# Reading a nanobody interface on a UPF0033 domain-containing protein

Target, a UPF0033 domain-containing protein: MTTDTTTIQVHQELDVRGLNCPMPLVKARQAIVKLDVGQVLKVISTDRGSVKDFQGWTKAANNVTLLAQSEAPGPDGKTLYLHYVQRTK

Starting nanobody: EVQLVESGGGVVQPGGSLRLSCAASGFTISAYPVYWYRQAAGIERELIASIFYIGPIHYVDSVKGRFTISRDNSENTMYLQMNSLRAEDTGLYYCAAQLLEGDDLILYWGQGTLVTVSS

A model of the two together, with the target as the first chain:
């Protein structure tokens, strides 16, 4: 209404809750290559280490970018670490 | 609440320089991915430069080496330094910021600032 916006669609969710380093990253890398360029993967992790792992991966790689990260309370009281990764090549 | 306001556009001769500004309000500009787009008449908006809060700076090939994106956190402002301007750089220049609101990835746009490169 007062500000022009575009909503970016999440194409796929990847649930890696309960997995620890390096498995959330391994599975995210496998999932991202199955997406079309421009599509967005939402990764759901319970591993606090994934925050820095996804930052490192997306900073070093030339085919992805990290659009956003956030935290949310999980159903069992564990913190969810959410990563929104876009395939760029 | 969230607003982006571009400024610094104008008329310049080929080979000249301009610095565009994108003033942000309602969010902290350094905490989110921010972009410059441009739109020539009759063409879709084209991403030309990006700066991510935790990632590399990207430029499209047509501006690489000539344009420099930067941020000044004390002024909550992003800049685009444009050097060696060409006629094909003429267009409306938009800044955009990628926010996450709840589960929604929302790209906020400014209104644009016009750059005209004419001989």
């Amino acid at each position: 209404m007062t500000t022009d916006t575009t909503t970016i669609q999440v194409h796929q969710e990847l649930d890696v809750r309960g997995l620890n380093c390096p498995m959330p990253l391994v599975k995210a890398r496998q999932a991202i290559v199955k997406l079309d360029v421009g599509q967005v993967l939402k990764v759901i992790s319970t591993d606090r280490g994934s925050v820095k792992d996804f930052q490192g991966w997306t900073k070093a790689a030339n085919n992805v970018t990290l659009l956003a990260q956030s935290e949310a309370p999980g159903p069992d009281g564990k913190t969810l670490y959410l990563h929104y990764v876009q395939r760029t090549k | 609440e969230v607003q982006l306001v571009e400024s610094g556009g104008g008329v310049v001769q080929p080979g000249g320089s301009l610095r565009l500004s994108c003033a942000a309000s309602g969010f902290t500009i350094s905490a989110y991915p921010v972009y410059w787009y441009r739109q020539a008449a009759g063409i879709e908006r084209e991403l030309i430069a990006s700066i991510f809060y935790i990632g590399p700076i990207h430029y499209v090939d047509s501006v690489k080496g000539r344009f420099t994106i930067s941020r000044d956190n004390s002024e909550n402002t992003m800049y685009l330094q444009m050097n060696s301007l060409r006629a094909e750089d003429t267009g409306l220049y938009y800044c955009a910021a990628q926010l996450l609101e709840g589960d929604d990835l929302i790209l906020y746009w400014g209104q644009g600032t016009l750059v005209t490169v004419s001989s």

The binder's CDR3 and neighboring W109 form backbone hydrogen bonds with target D4, T6 and I8. All three CDRs touch the target strand spanning T65 to S70, and CDR2 also reaches target Q55 on a helix. Numbering is sequential along each chain and follows no antibody scheme.

All structures and binding effects here are computed rather than measured. Each mutant is compared with the working design, the best so far.

## CDR2 and CDR3

Problem: In CDR2, P56 touches target K59. In CDR3, D103 forms a salt bridge with target K42 and a hydrogen bond with target Y84. What are P56R and D103R likely to do to binding?

Solution: Likely diminish it. No reliable bound structure emerges. Both arginines could be repelled by the target lysines, though their effects cannot be separated.

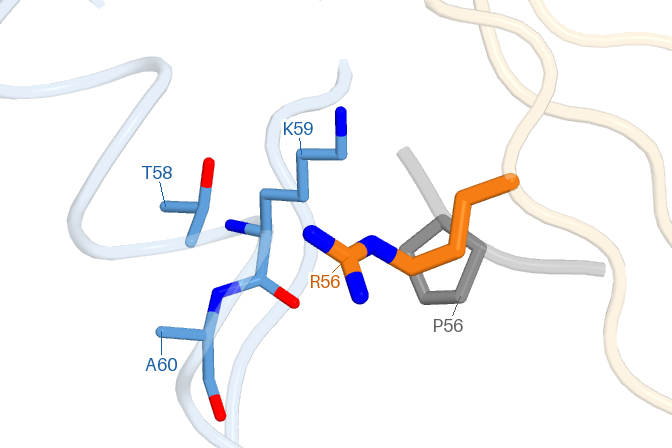
P56R overlaid on the working design's pose near target T58, K59 and A60, with the old side chain gray, the new one orange and target residues blue. Dashes in these pictures mark polar contacts in a single prediction; the text goes by what most predictions agree on, which may be fewer bonds.

Problem: CDR2's I54 contacts target Q55, while CDR3's L107 rests on target T6 and pairs with its backbone. Does I54L with L107W improve binding, or is it a liability?

Solution: It's a predicted liability, and the binder's placement becomes uncertain. Tryptophan may crowd the paired backbones, but either edit could be responsible.

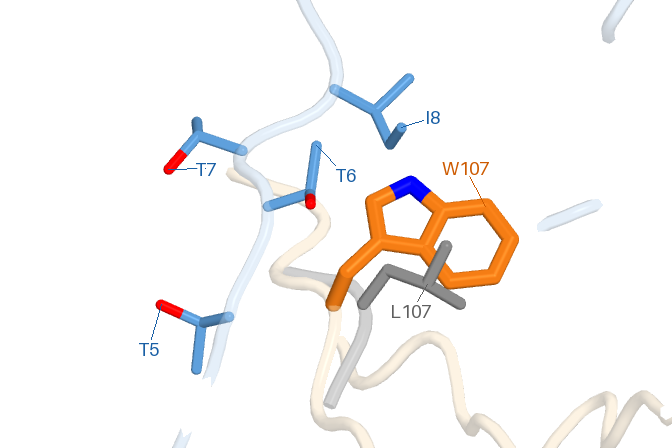
L107W overlaid on the working design's pose beside target T5 to I8.

Problem: Binder P56 touches target K59, and CDR3's L105 lies against target I8 and Y84, pairing with the I8 backbone. Is binding impaired by P56Y with L105I?

Solution: Yes, predicted binding is impaired, with no dependable pose. Losing proline's rigidity or altering leucine's shape could each disturb the fit.

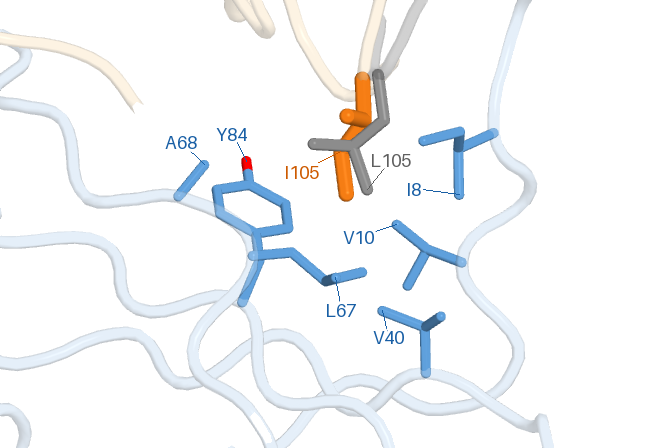
L105I among target I8, V40 and Y84.

Problem: CDR3's Q98 sits against target L67. Is Q98L tolerated without loss of affinity?

Solution: Yes, and predicted affinity even improves greatly. L98 contacts the same target leucine, so the gain probably comes from replacing a polar amide with a nonpolar partner for it. Q98L joins the working design.

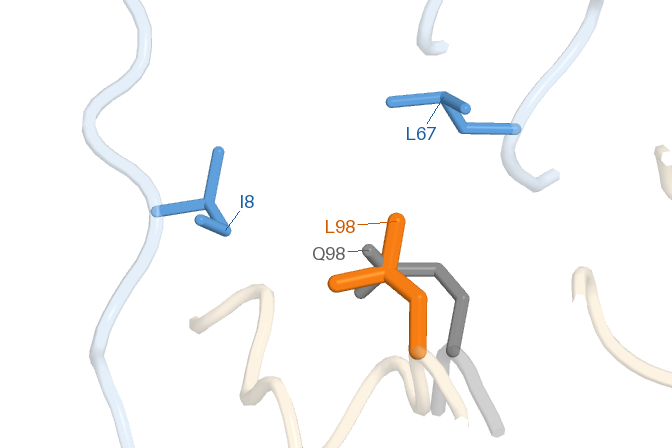
Q98L beside target I8 and L67.

Problem: Binder I54 now touches target Q55 and K59, and binder D103 keeps its salt bridge to target K42. Does the mutant carrying I54L and D103G bind less well than the working design?

Solution: No, it is predicted to bind better, and both edits carry forward. L54 retains target Q55, G103 only grazes target Y84, and binder Y53 gains contact with target L67 and A68. The loops may settle more favorably, though neither edit can take sole credit.

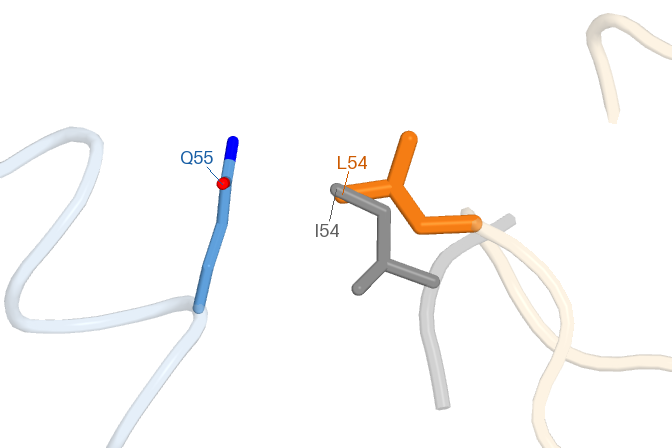
I54L at target Q55, with the previous binder overlaid on the new pose.

## Along the target strand around L67

Problem: CDR1's P33 touches target L67, and CDR3's L100 covers target A68 and Y84. How does the mutant with P33V and L100D bind compared with the working design?

Solution: Far more weakly, by prediction. V33 meets target A68, while D100 touches and hydrogen-bonds target Y84. Despite new polar contacts elsewhere, binder Y53 loses target L66 and L67. Placing a charge on a largely nonpolar patch is a plausible cost, but P33V may contribute.

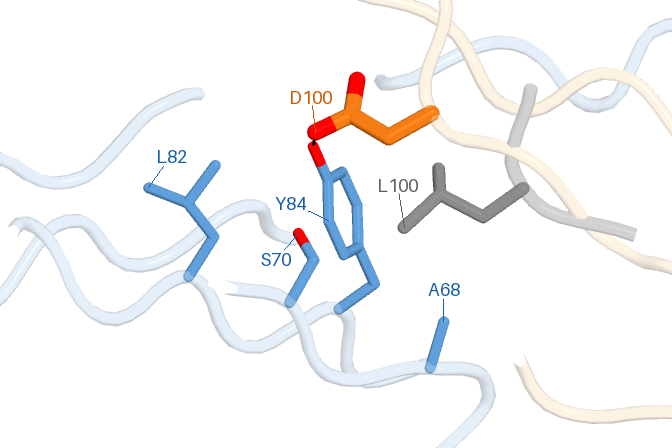
L100D near target A68, S70, L82 and Y84.

Problem: CDR2's Y53 stretches across target L66 to Q69. What's Y53I likely to do to binding?

Solution: Likely almost nothing, so Y53 stays. I53 touches only target L66, but binder F52 picks up target L67 and binder L54 picks up target L66. These nonpolar contacts may offset the lost ring.

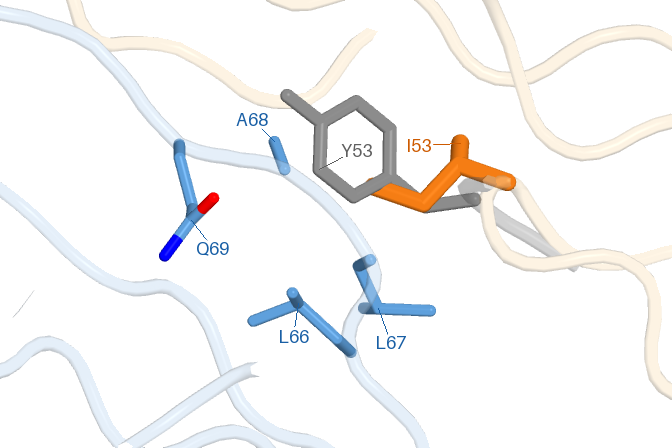
Y53I against target L66 to Q69.

Problem: Binder Y53 spans that same stretch, and binder L100 contacts target A68 and Y84. Does Y53G with L100M improve binding, or is it a liability?

Solution: It's a large predicted liability, leaving no trustworthy pose. Glycine removes the side chain and may loosen CDR2, although methionine's share is unknown.

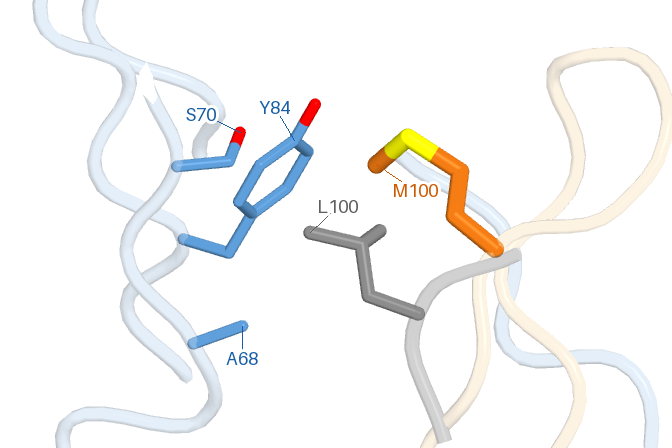
L100M near target A68, S70 and Y84.

Problem: CDR2's F52 leans on target T65. Is binding impaired by F52D?

Solution: Not at all; predicted binding is enhanced, and F52D is kept. D52 hydrogen-bonds target T65, while binder P33 loses target L67. A carboxylate probably suits the threonine hydroxyl better than a phenyl ring does.

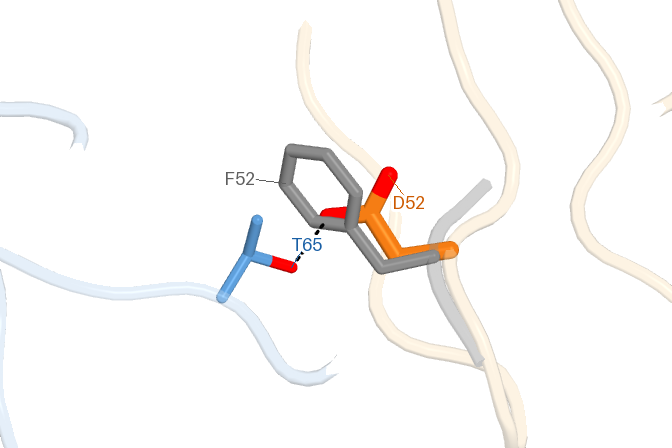
F52D beside target T65.

Problem: Binder Y53 covers target L66 to Q69 and now also hydrogen-bonds that glutamine. Is Y53N tolerated without loss of affinity?

Solution: No, predicted affinity falls sharply, and the complex cannot be modelled reliably. Since isoleucine is tolerated in the earlier background, nonpolar bulk seems to matter more here than hydrogen bonding.

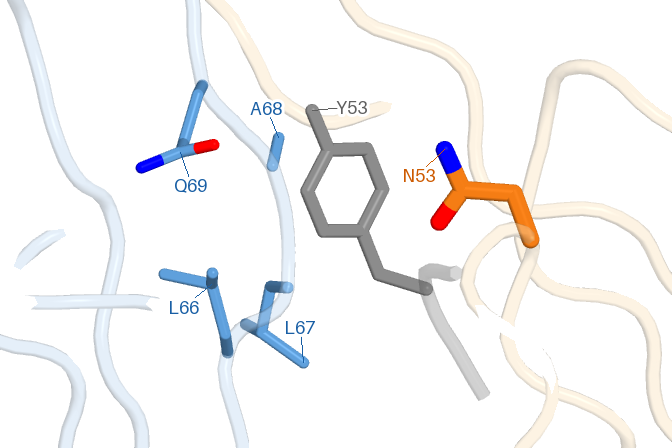
Y53N overlaid on the working design's pose at target L66 to Q69.

Problem: Binder Y53 makes those same contacts, and binder L98 meets target L67. Does the mutant with Y53F and L98V bind less well than the working design?

Solution: Yes, less well in the prediction. F53 keeps only target L66, and V98 touches target I8 instead of L67. Binder P33 and P56 regain target L67 and K59, respectively. The missing hydroxyl, valine's shorter reach or both may explain the decline.

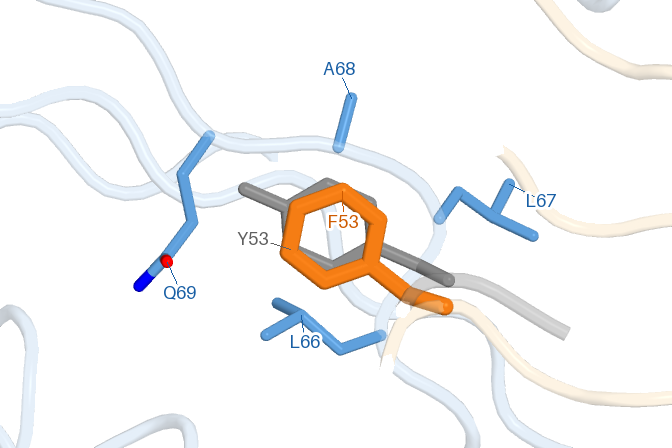
Y53F against target L66 to Q69.

## CDR3 and the target's N-terminal stretch

Problem: Binder L107 pairs with the backbone of target T6 and touches target T6 and I8. Binder Y108 rests on target T3 and T5. How does the mutant with L107H and Y108F compare with the working design?

Solution: It is expected to bind far more weakly and has no convincing pose. Polar histidine may suit target I8 poorly, but this pair cannot establish which edit does the harm.

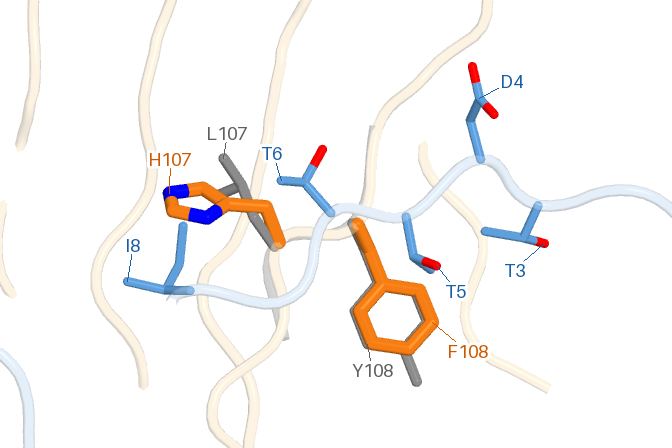
L107H and Y108F overlaid on the working design's pose along target T3 to T6 and I8.

Problem: Binder L105 pairs with the backbone of target I8 and nestles against target I8 and Y84. What's L105Y likely to do to binding?

Solution: Likely diminish it severely. The binder has no clear placement, perhaps because the ring is too large for the space leucine occupies.

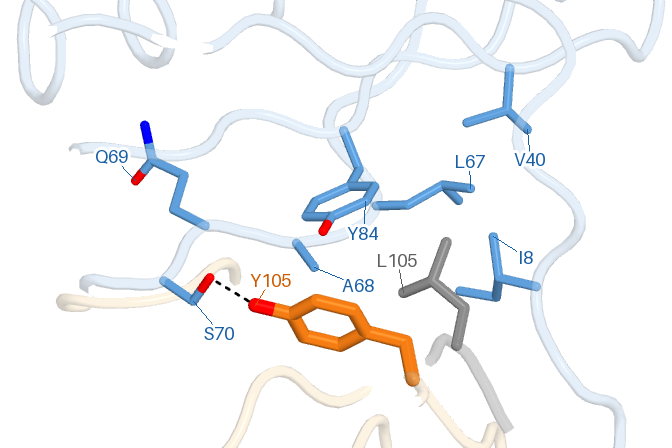
L105Y among target I8, V40, L67 and Y84.

Problem: Binder I106 lies over target T5 and T7. Does I106S improve binding, or is it a liability?

Solution: It's a major liability by prediction, with no reliable pose. Small, polar serine probably cannot cover the threonine methyl groups, and it favors a strand conformation less than isoleucine does.

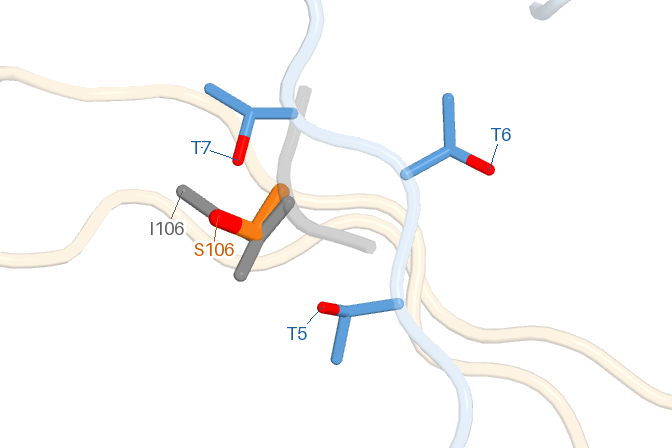
I106S beside target T5, T6 and T7.

Problem: Binder L105 still contacts target I8 and Y84. Is binding impaired by L105I alone?

Solution: Yes, modelled binding is impaired. I105 preserves both contacts and the backbone bond, but binder L107 loses target I8. Branching closer to the backbone may shift the neighboring packing.

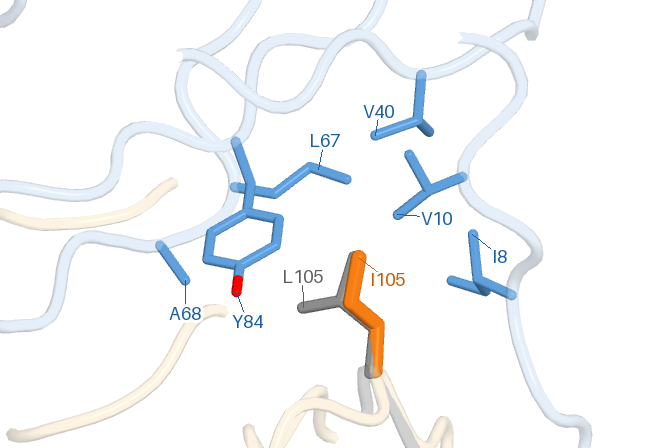
L105I near target I8, V10, V40 and Y84.

Problem: Binder Y108 lies on target T3 and T5. Is Y108F tolerated without loss of affinity?

Solution: No, much predicted affinity is lost, and the pose becomes uncertain. The hydroxyl appears important, yet it has no modelled hydrogen bond to the target, so the contacts don't explain why. Y108F alone could account for the earlier result with L107H.

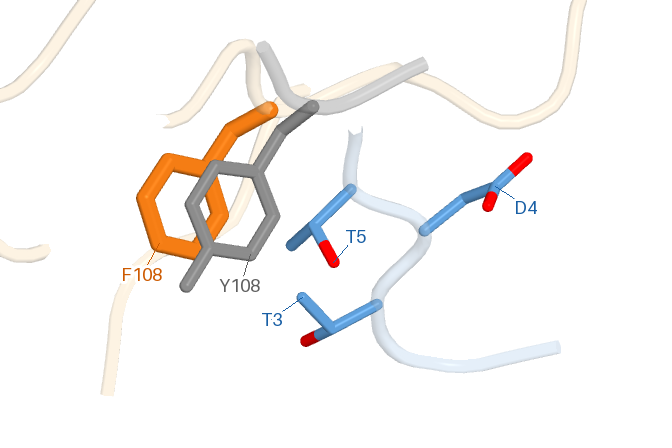
Y108F beside target T3, D4 and T5.

## The whole interface

The best design carries F52D, I54L, Q98L and D103G. It is predicted to bind far better than the start, with a confidently modelled interface.

Final sequence: EVQLVESGGGVVQPGGSLRLSCAASGFTISAYPVYWYRQAAGIERELIASIDYLGPIHYVDSVKGRFTISRDNSENTMYLQMNSLRAEDTGLYYCAALLLEGGDLILYWGQGTLVTVSS

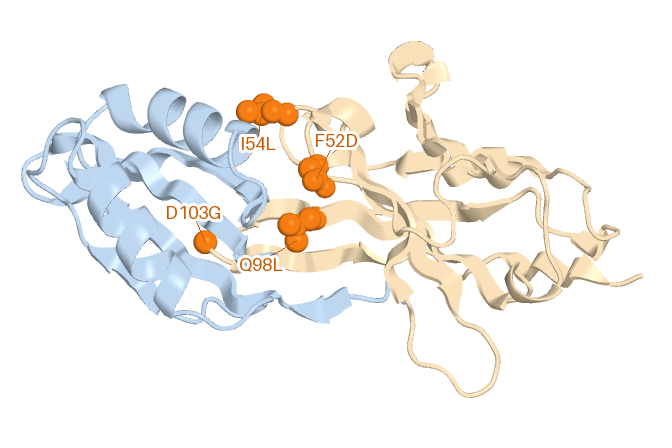
The final complex, with the target pale blue, the binder pale orange and side chains that differ from the start as orange spheres.

The predictions favor a binder whose L105, L107 and W109 pair with the target's N-terminal backbone. Along this stretch they prefer leucine over isoleucine or tyrosine at binder position 105, isoleucine over serine at 106, and tyrosine over phenylalanine at 108.

Facing target T65 to Q69, they favor aspartate at binder position 52, a sizable hydrophobic side chain at 53 and leucine at 98. Support for binder L54, L100, G103 and the L107 side chain is less direct, coming only from paired edits. The predictions argue against small or polar replacements at 53 and 106 and, more tentatively, against an acid at 100 or arginines facing target K42 and K59.